Client: The target is the lysozyme inhibitor LprI-like N-terminal domain-containing protein from Paracoccaceae.

Target sequence: MTRPILSATLLCLWALPALSQTPDCANTMVQYELNICAEMDWQEADDDLNRAYKEVMAEMKAMDTNLPPELQGAEDALRSAQRAWIDYRDANCSTAGFQMRGGSAERLVVYGCLRQMTLERTEELRALVAF

Starting antibody Fv, numbered sequentially along each chain: VH: EVQLLESGGGVVQPGGSLRLSCAASGFTLSNHTMNWVRQAPGRGLEWVSAIRRRDGKTYYADSVKGRFTISRDNSKNTLYLQMNSLRAEDTAVYYCAKESYQEIVSGVTTVMDYWGQGTLVTVSS VL: DIVMTQSPLSLPVTPGEPASISCRSSQSLLNTMGKNKLDWYLQKPGQSPQLLIYLASNRASGVPDRFSGSGSGTDFTLKISRVEAEDVGVYYCMQAFVHPYTFGQGTRLEIK

Predicted structure:
Amino acid sequence: MTRPILSATLLCLWALPALSQTPDCANTMVQYELNICAEMDWQEADDDLNRAYKEVMAEMKAMDTNLPPELQGAEDALRSAQRAWIDYRDANCSTAGFQMRGGSAERLVVYGCLRQMTLERTEELRALVAF
Amino acid sequence: EVQLLESGGGVVQPGGSLRLSCAASGFTLSNHTMNWVRQAPGRGLEWVSAIRRRDGKTYYADSVKGRFTISRDNSKNTLYLQMNSLRAEDTAVYYCAKESYQEIVSGVTTVMDYWGQGTLVTVSS
Amino acid sequence: DIVMTQSPLSLPVTPGEPASISCRSSQSLLNTMGKNKLDWYLQKPGQSPQLLIYLASNRASGVPDRFSGSGSGTDFTLKISRVEAEDVGVYYCMQAFVHPYTFGQGTRLEIK
Repeated sequence: MTRPILSATLLCLWALPALSQTPDCANTMVQYELNICAEMDWQEADDDLNRAYKEVMAEMKAMDTNLPPELQGAEDALRSAQRAWIDYRDANCSTAGFQMRGGSAERLVVYGCLRQMTLERTEELRALVAF
Repeated sequence: EVQLLESGGGVVQPGGSLRLSCAASGFTLSNHTMNWVRQAPGRGLEWVSAIRRRDGKTYYADSVKGRFTISRDNSKNTLYLQMNSLRAEDTAVYYCAKESYQEIVSGVTTVMDYWGQGTLVTVSS
Repeated sequence: DIVMTQSPLSLPVTPGEPASISCRSSQSLLNTMGKNKLDWYLQKPGQSPQLLIYLASNRASGVPDRFSGSGSGTDFTLKISRVEAEDVGVYYCMQAFVHPYTFGQGTRLEIK
């Protein structure tokens, strides 16, 4: 009883060189790629937050320049608030990730939470100086 | 293989207009943030504009804001820079640059890792 | 806009010797994800810029290990442990922390 043997070399020799690692975020259904895309979305929200923070910090510094020394503190208050917000964001989104604890979607839930909180914080910061 | 090919450069008078094109191949344009970066003769690099992946949010350097418009045509996989009200200081080689993600131990980032060969714009009376 | 300041602007080097380029930003480049958004580019004579280092210290694909980046916050350094003739060109740091992105003035590395 003879069975044809397929050469393994035919299957292996056509491997492509290393390709772009950026997933097709519009169309992917692969969990690993979905997690990468969610982290990239969070990074974009963080970039927008950093721009808002820079603008608001400039206004806080200007406010302090126009105050007597004993009444100054706007810059320090904003810096303190942002540091506390970062700690809260991380803890809050770790908590949210427990909805999917131990599953492949845990990271997706965490990144979605981080993104949403970052978008909301950006709006909060812009509201401080929108007028 | 990723390729970026700029075109549309040339000589134009001050106050004139020009549209640059960047033909992309080897990747889906709308899945990547795209940038224009320019370099005046004998000078350093200056970032000009970007269009963000997927949602297409646009960003401009202050020196070009209101005069230049970045756009993309996803059906042609082509990036554009419409340049209006051109000035002598806009004379430069214009590069398009693609951002790609990179994995690091602590997560991911995006970087301008592919650049075209550039197209020369000369604004001269 | 974030101002990026490089020094030196001109760097003549004897082959085989080390080189060091400084880059300083007018404000911190550390984002809320804990990443220093500082990239280094090399533009060799007659070529387009190429990515060399990203996030202050990560070598781009194909970049020799004689190149290293370091620094955090506002102060960053690119080092070349042993300069080779192929390393000539202009080195730029760029902040990718916020739009608009901004480059340093460039450091021209030359063989003397």

Consultant: Every structure and outcome here comes from computational prediction of the binding interface, not from measurement.

Client: What happens with H:N31S/L:N31V?

Consultant: The modelled interface deteriorates sharply. H: and L: mark the antibody's heavy and light chains, and unprefixed residues are the target's. In the start, H:N31 in CDR-H1 hydrogen-bonds to the backbone of P23 and C25 and rests against D24, while L:N31 in CDR-L1 only grazes D46 and N50. The mutant has no reliable pose, so its contacts cannot be read, and either substitution could be responsible. The start remains the current lead.

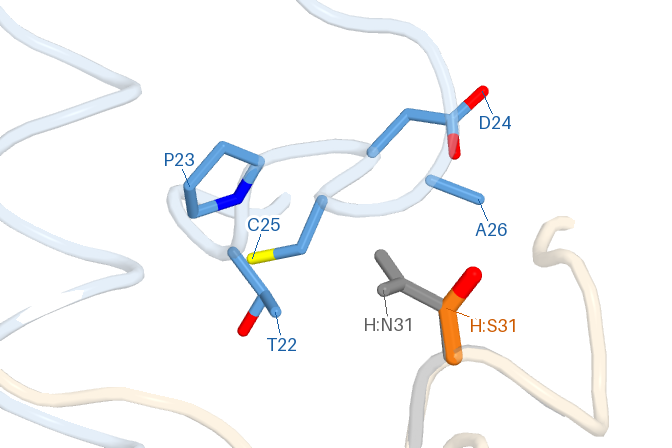
H:N31S overlaid on the starting pose near P23, D24 and C25, with the old side chain gray, the new one orange and target residues blue. Throughout, dashed lines are the polar contacts of just the one model drawn; only those that persist from model to model count as bonds in the text.

Client: How does H:H32N/H:Y101V fare?

Consultant: It is predicted to bind better and becomes the current lead. In CDR-H1, H:H32 simply lay against T22, whereas asparagine hydrogen-bonds to it. In CDR-H3, H:Y101 bonded to the Q21 backbone and spread across Q21, T22, P23, I36 and M40. The smaller valine keeps T22 and M40, and H:V108 now reaches I36. The new hydrogen bond or a snugger CDR-H3 may explain the gain, but neither substitution is isolated.

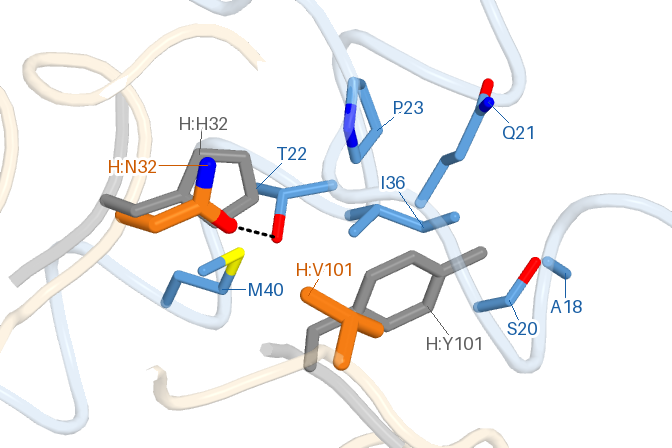
H:H32N/H:Y101V with target residues including Q21, T22, P23, I36 and M40.

Client: And L:M33I?

Consultant: The modelled interface is essentially unchanged. Isoleucine at this CDR-L1 position lies against W42, Q43 and D46 just as methionine did, so either nonpolar side chain seems to fill the site. Elsewhere, L:H99 loses its backbone hydrogen bond to R51. The current lead stays.

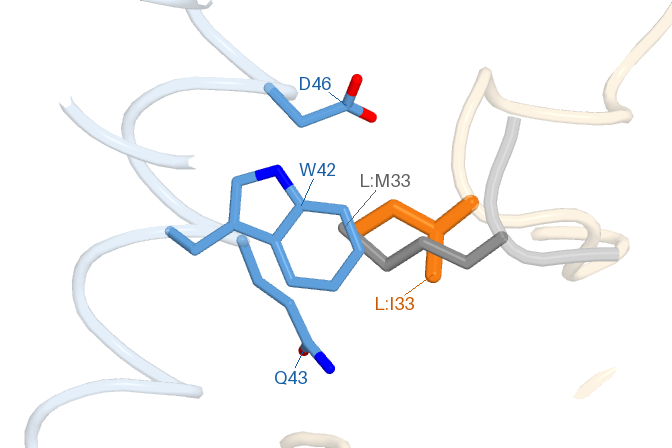
L:M33I beside W42, Q43 and D46.

Client: What does H:R54V do?

Consultant: Predicted binding stays about level. H:R54 in CDR-H2 touched C25 and formed a salt bridge with D41, while valine makes no lasting contact with the target. That salt bridge appears dispensable, perhaps because the neighboring H:R53 also pairs with D41. The substitution is not kept.

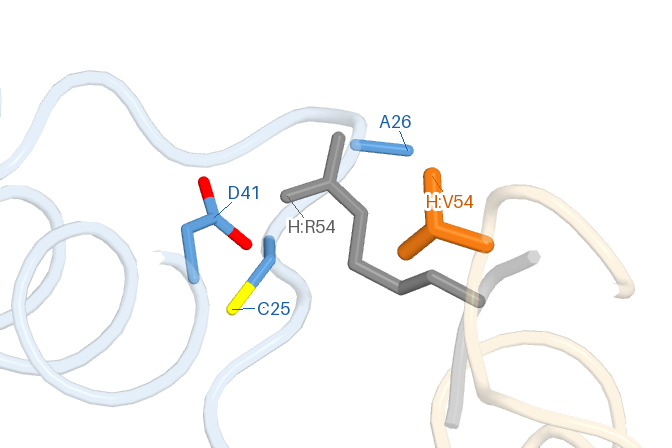
H:R54V near C25, A26 and D41.

Client: What about L:N31G?

Consultant: This mutant is predicted to bind worse, so the current lead stands. The asparagine only brushed D46, and glycine has no persistent contact. So small a loss hardly explains the result. The asparagine may help hold CDR-L1 in shape, which flexible glycine would do less well.

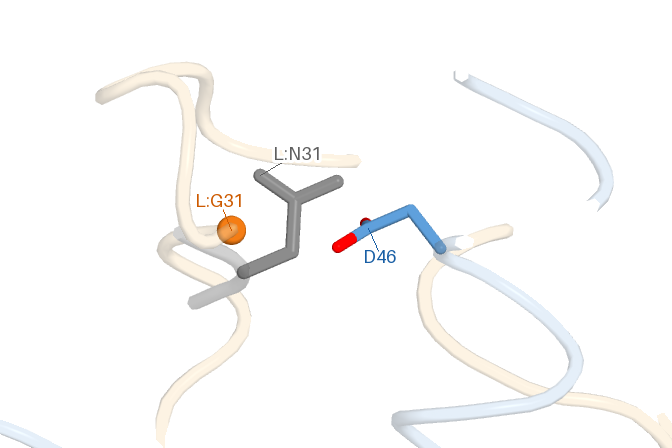
L:N31G next to D46.

Client: What comes of H:R54S?

Consultant: The modelled interface improves, making this the current lead. Serine gives up arginine's contacts with C25 and D41 and hydrogen-bonds to E44 instead, while H:N31 loses its bond to the P23 backbone. Valine also removed the arginine but gained nothing, so the benefit probably comes from a small hydroxyl group placed within reach of the E44 carboxylate.

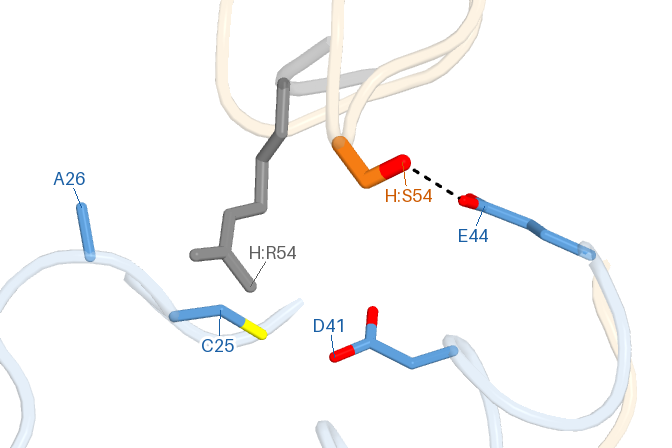
H:R54S among C25, A26, D41 and E44.

Client: How about L:M33I/L:V98Y?

Consultant: The pair is predicted to bind better, and both substitutions enter the current lead. Isoleucine again keeps the contacts with W42, Q43 and D46. In CDR-L3, L:V98 touched only N50, but tyrosine extends along the target helix over D47, N50, R51 and K54. Around it, L:D1 gains a salt bridge with R51, L:Q27 a hydrogen bond to K54, and L:H99 a backbone hydrogen bond to D47. Since L:M33I alone was neutral in an earlier lead, the tyrosine is the likelier cause. Its broad ring suits the long side chains of arginine and lysine.

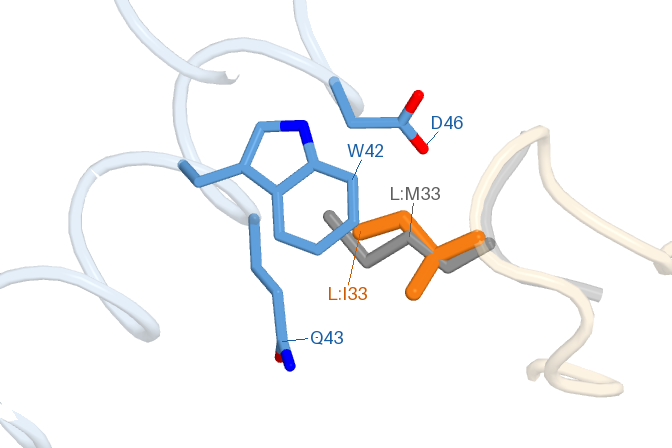
L:M33I with W42, Q43 and D46.

Client: What is the result of H:V101S/L:T32G?

Consultant: Here the modelled interface deteriorates, and neither substitution is kept. H:S101 retains the backbone hydrogen bond to T22 and adds a bond to the Q21 backbone, but loses valine's packing against Q21, T22 and M40. In CDR-L1, L:T32 hydrogen-bonded to D46 and R89 and nestled against D46 and I86. Glycine holds D46 and R89 through its backbone alone. Both positions lose side-chain packing, a plausible cost that cannot be divided between them.

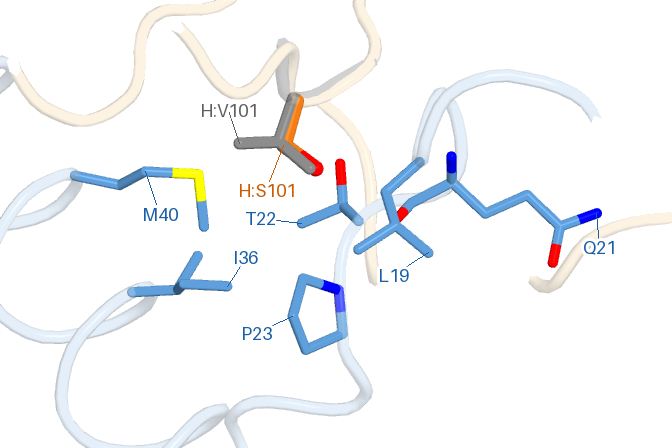
H:V101S with target residues including Q21, T22 and M40.

Client: And H:S54N/L:F97W?

Consultant: It is predicted to bind much worse, and the current lead is unchanged. H:S54 had its hydrogen bond to E44, and L:F97 in CDR-L3 sat against N50. Both replacements are larger and might crowd their sites, but without a dependable pose for the mutant, that is conjecture.

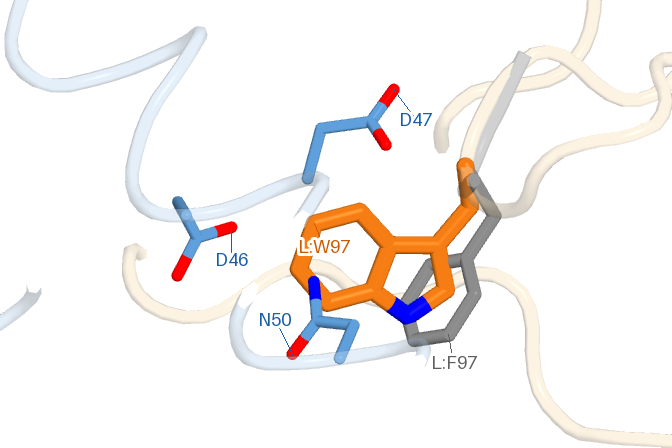
L:F97W overlaid on the current lead's pose, near D46, D47 and N50.

Client: Where does H:S54R/L:T32D land?

Consultant: Far below the current lead in predicted binding, so it is dropped. No trustworthy pose emerges. Restoring arginine removes the serine that bonded to E44, but earlier leads tolerated arginine there, so suspicion falls more on L:T32D. It replaces the threonine that engaged D46, I86 and R89 with a negative charge, which D46 could repel despite the nearby R89. The pairing leaves this unproven.

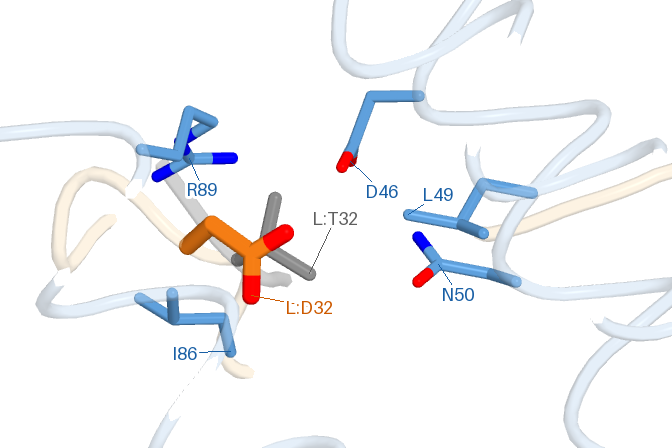
L:T32D overlaid on the current lead's pose, near D46, L49, N50, I86 and R89.

Client: What does H:N31E do?

Consultant: The modelled interface deteriorates greatly, and the current lead stays. H:N31 rested on D24, whereas glutamate finds no stable contact and the pose shifts. H:V101 loses its backbone bond to T22, and H:V108 leaves I36. H:K57 also moves away from the like-charged R126, evidently without compensating. Repulsion from D24 is a reasonable inference, though the earlier mutant carrying serine here also fared badly, so the asparagine itself may matter.

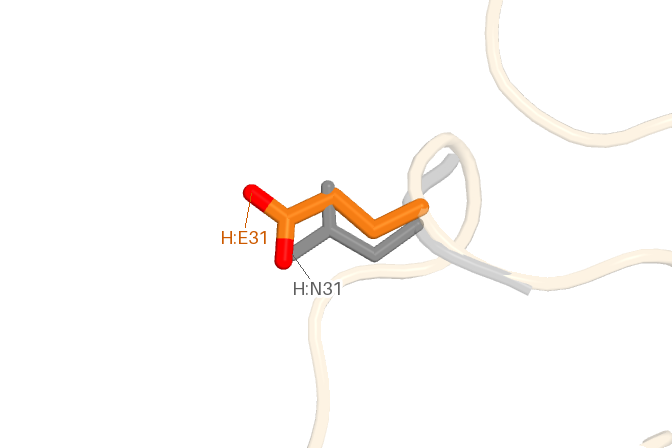
H:N31E with the previous binder overlaid on the new pose and no target residue near enough to draw.

Client: How does H:V101D compare?

Consultant: It is predicted to bind far worse and is not kept. Valine lay against Q21, T22 and M40, with a backbone hydrogen bond to T22. The mutant cannot be placed with confidence, but a carboxylate would probably be costly to bury beside M40. A preference for nonpolar packing here also fits the tolerated tyrosine and the decline of the mutant carrying serine.

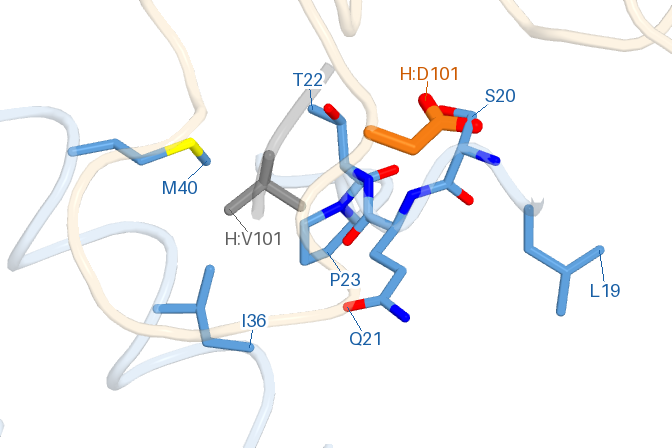
H:V101D overlaid on the current lead's pose, with target residues including Q21, T22, I36 and M40.

Client: What happens with L:I33E/L:Y98E?

Consultant: The modelled interface deteriorates, so the current lead holds. L:E33 still touches W42 and hydrogen-bonds to Q43, but it loses D46 and sits near the like-charged E39. L:E98 forms a salt bridge with K54 at the expense of tyrosine's broad coverage. Elsewhere, the L:D1 bridge to R51 disappears, as does the packing of L:T32 on D46 and H:T110 on M40, and H:D55 comes close to E44. The new polar bonds apparently do not repay the lost packing and added repulsion, though each substitution's share is unknown.

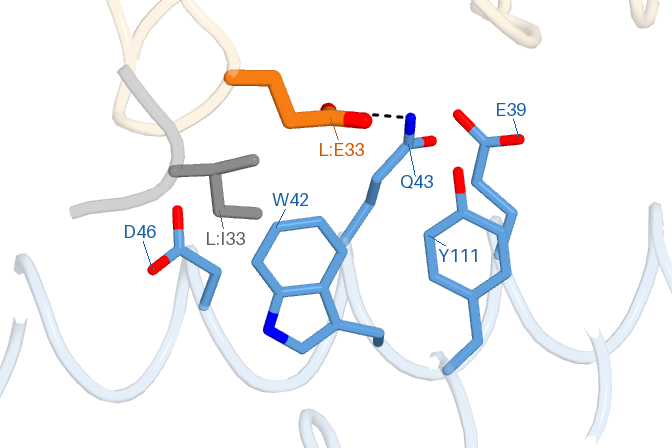
L:I33E with E39, W42, Q43, D46 and Y111.

Client: And H:E103G/L:F97Y?

Consultant: Predicted binding is about the same, and the current lead is retained. H:E103 in CDR-H3 hydrogen-bonded to Y32 and lay against it, and glycine lets that go. L:Y97 meets N50 as phenylalanine did. The Y32 contact looks expendable and the added hydroxyl harmless, unless opposing effects cancel.

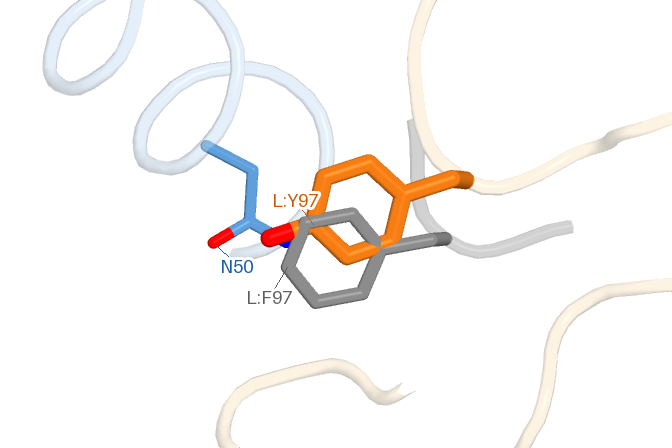
L:F97Y beside N50.

Client: What about H:V108P/L:I33L?

Consultant: The modelled interface deteriorates severely, and the mutant is set aside. H:V108 in CDR-H3 packed against I36 and E39, and its backbone hydrogen-bonded to E39 and Q43. L:I33 covered W42, Q43 and D46. Proline lacks a backbone NH and restricts loop shape, making it a likelier culprit than the conservative leucine. With both changed and no credible pose, that remains an inference.

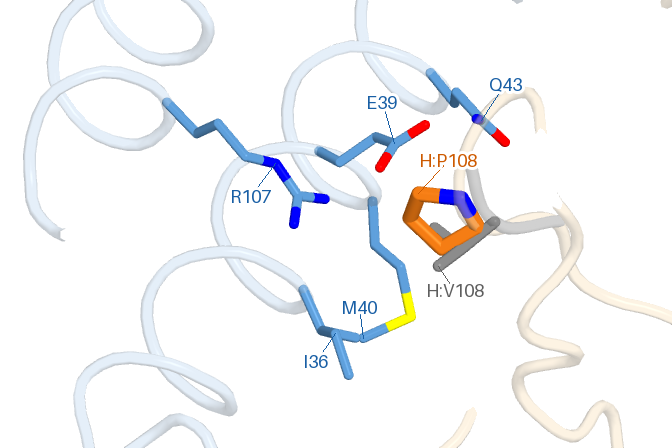
H:V108P overlaid on the current lead's pose, near I36, E39, M40, Q43 and R107.

Client: Which design is best overall?

Consultant: The current lead, carrying H:H32N/H:R54S/H:Y101V/L:M33I/L:V98Y. It is predicted to bind far better than the start, and its interface is modelled with confidence.

Final sequence: VH: EVQLLESGGGVVQPGGSLRLSCAASGFTLSNNTMNWVRQAPGRGLEWVSAIRRSDGKTYYADSVKGRFTISRDNSKNTLYLQMNSLRAEDTAVYYCAKESVQEIVSGVTTVMDYWGQGTLVTVSS VL: DIVMTQSPLSLPVTPGEPASISCRSSQSLLNTIGKNKLDWYLQKPGQSPQLLIYLASNRASGVPDRFSGSGSGTDFTLKISRVEAEDVGVYYCMQAFYHPYTFGQGTRLEIK

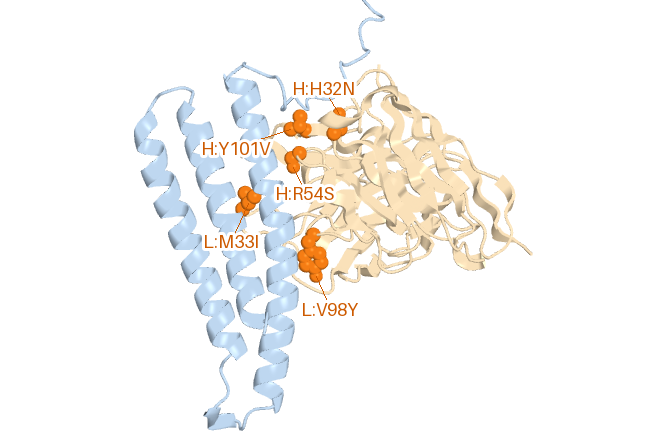
The whole final complex, with the target pale blue, the binder pale orange and side chains that differ from the start as orange spheres.

Client: What does this target want from a binder?

Consultant: Along the target loop from Q21 to D24, the predictions favor neutral asparagines at H:31 and H:32, with a compact nonpolar valine at H:101 spanning T22 and M40. H:V108 adds packing on I36 and backbone bonds to E39 and Q43.

The acidic helix is met by H:R52, H:R53, H:K57 and L:K35, whose salt bridges cover E39, D41, E44 and D48, although no mutant tests them. At H:54, a serine bonded to E44 is favored over another arginine.

On the light chain, the predictions favor keeping L:N31, with threonine at L:32 against D46, I86 and R89. Methionine or isoleucine suits L:33 beside W42, phenylalanine or tyrosine suits L:97, and tyrosine at L:98 covers the stretch from D47 to K54.

They disfavor acidic residues at H:31 and H:101 and glycine at L:31. Less certainly, because the evidence comes from paired substitutions, they argue against acidic residues at L:32, L:33 and L:98, proline at H:108, and trading well-packed side chains for ones that offer only polar bonds.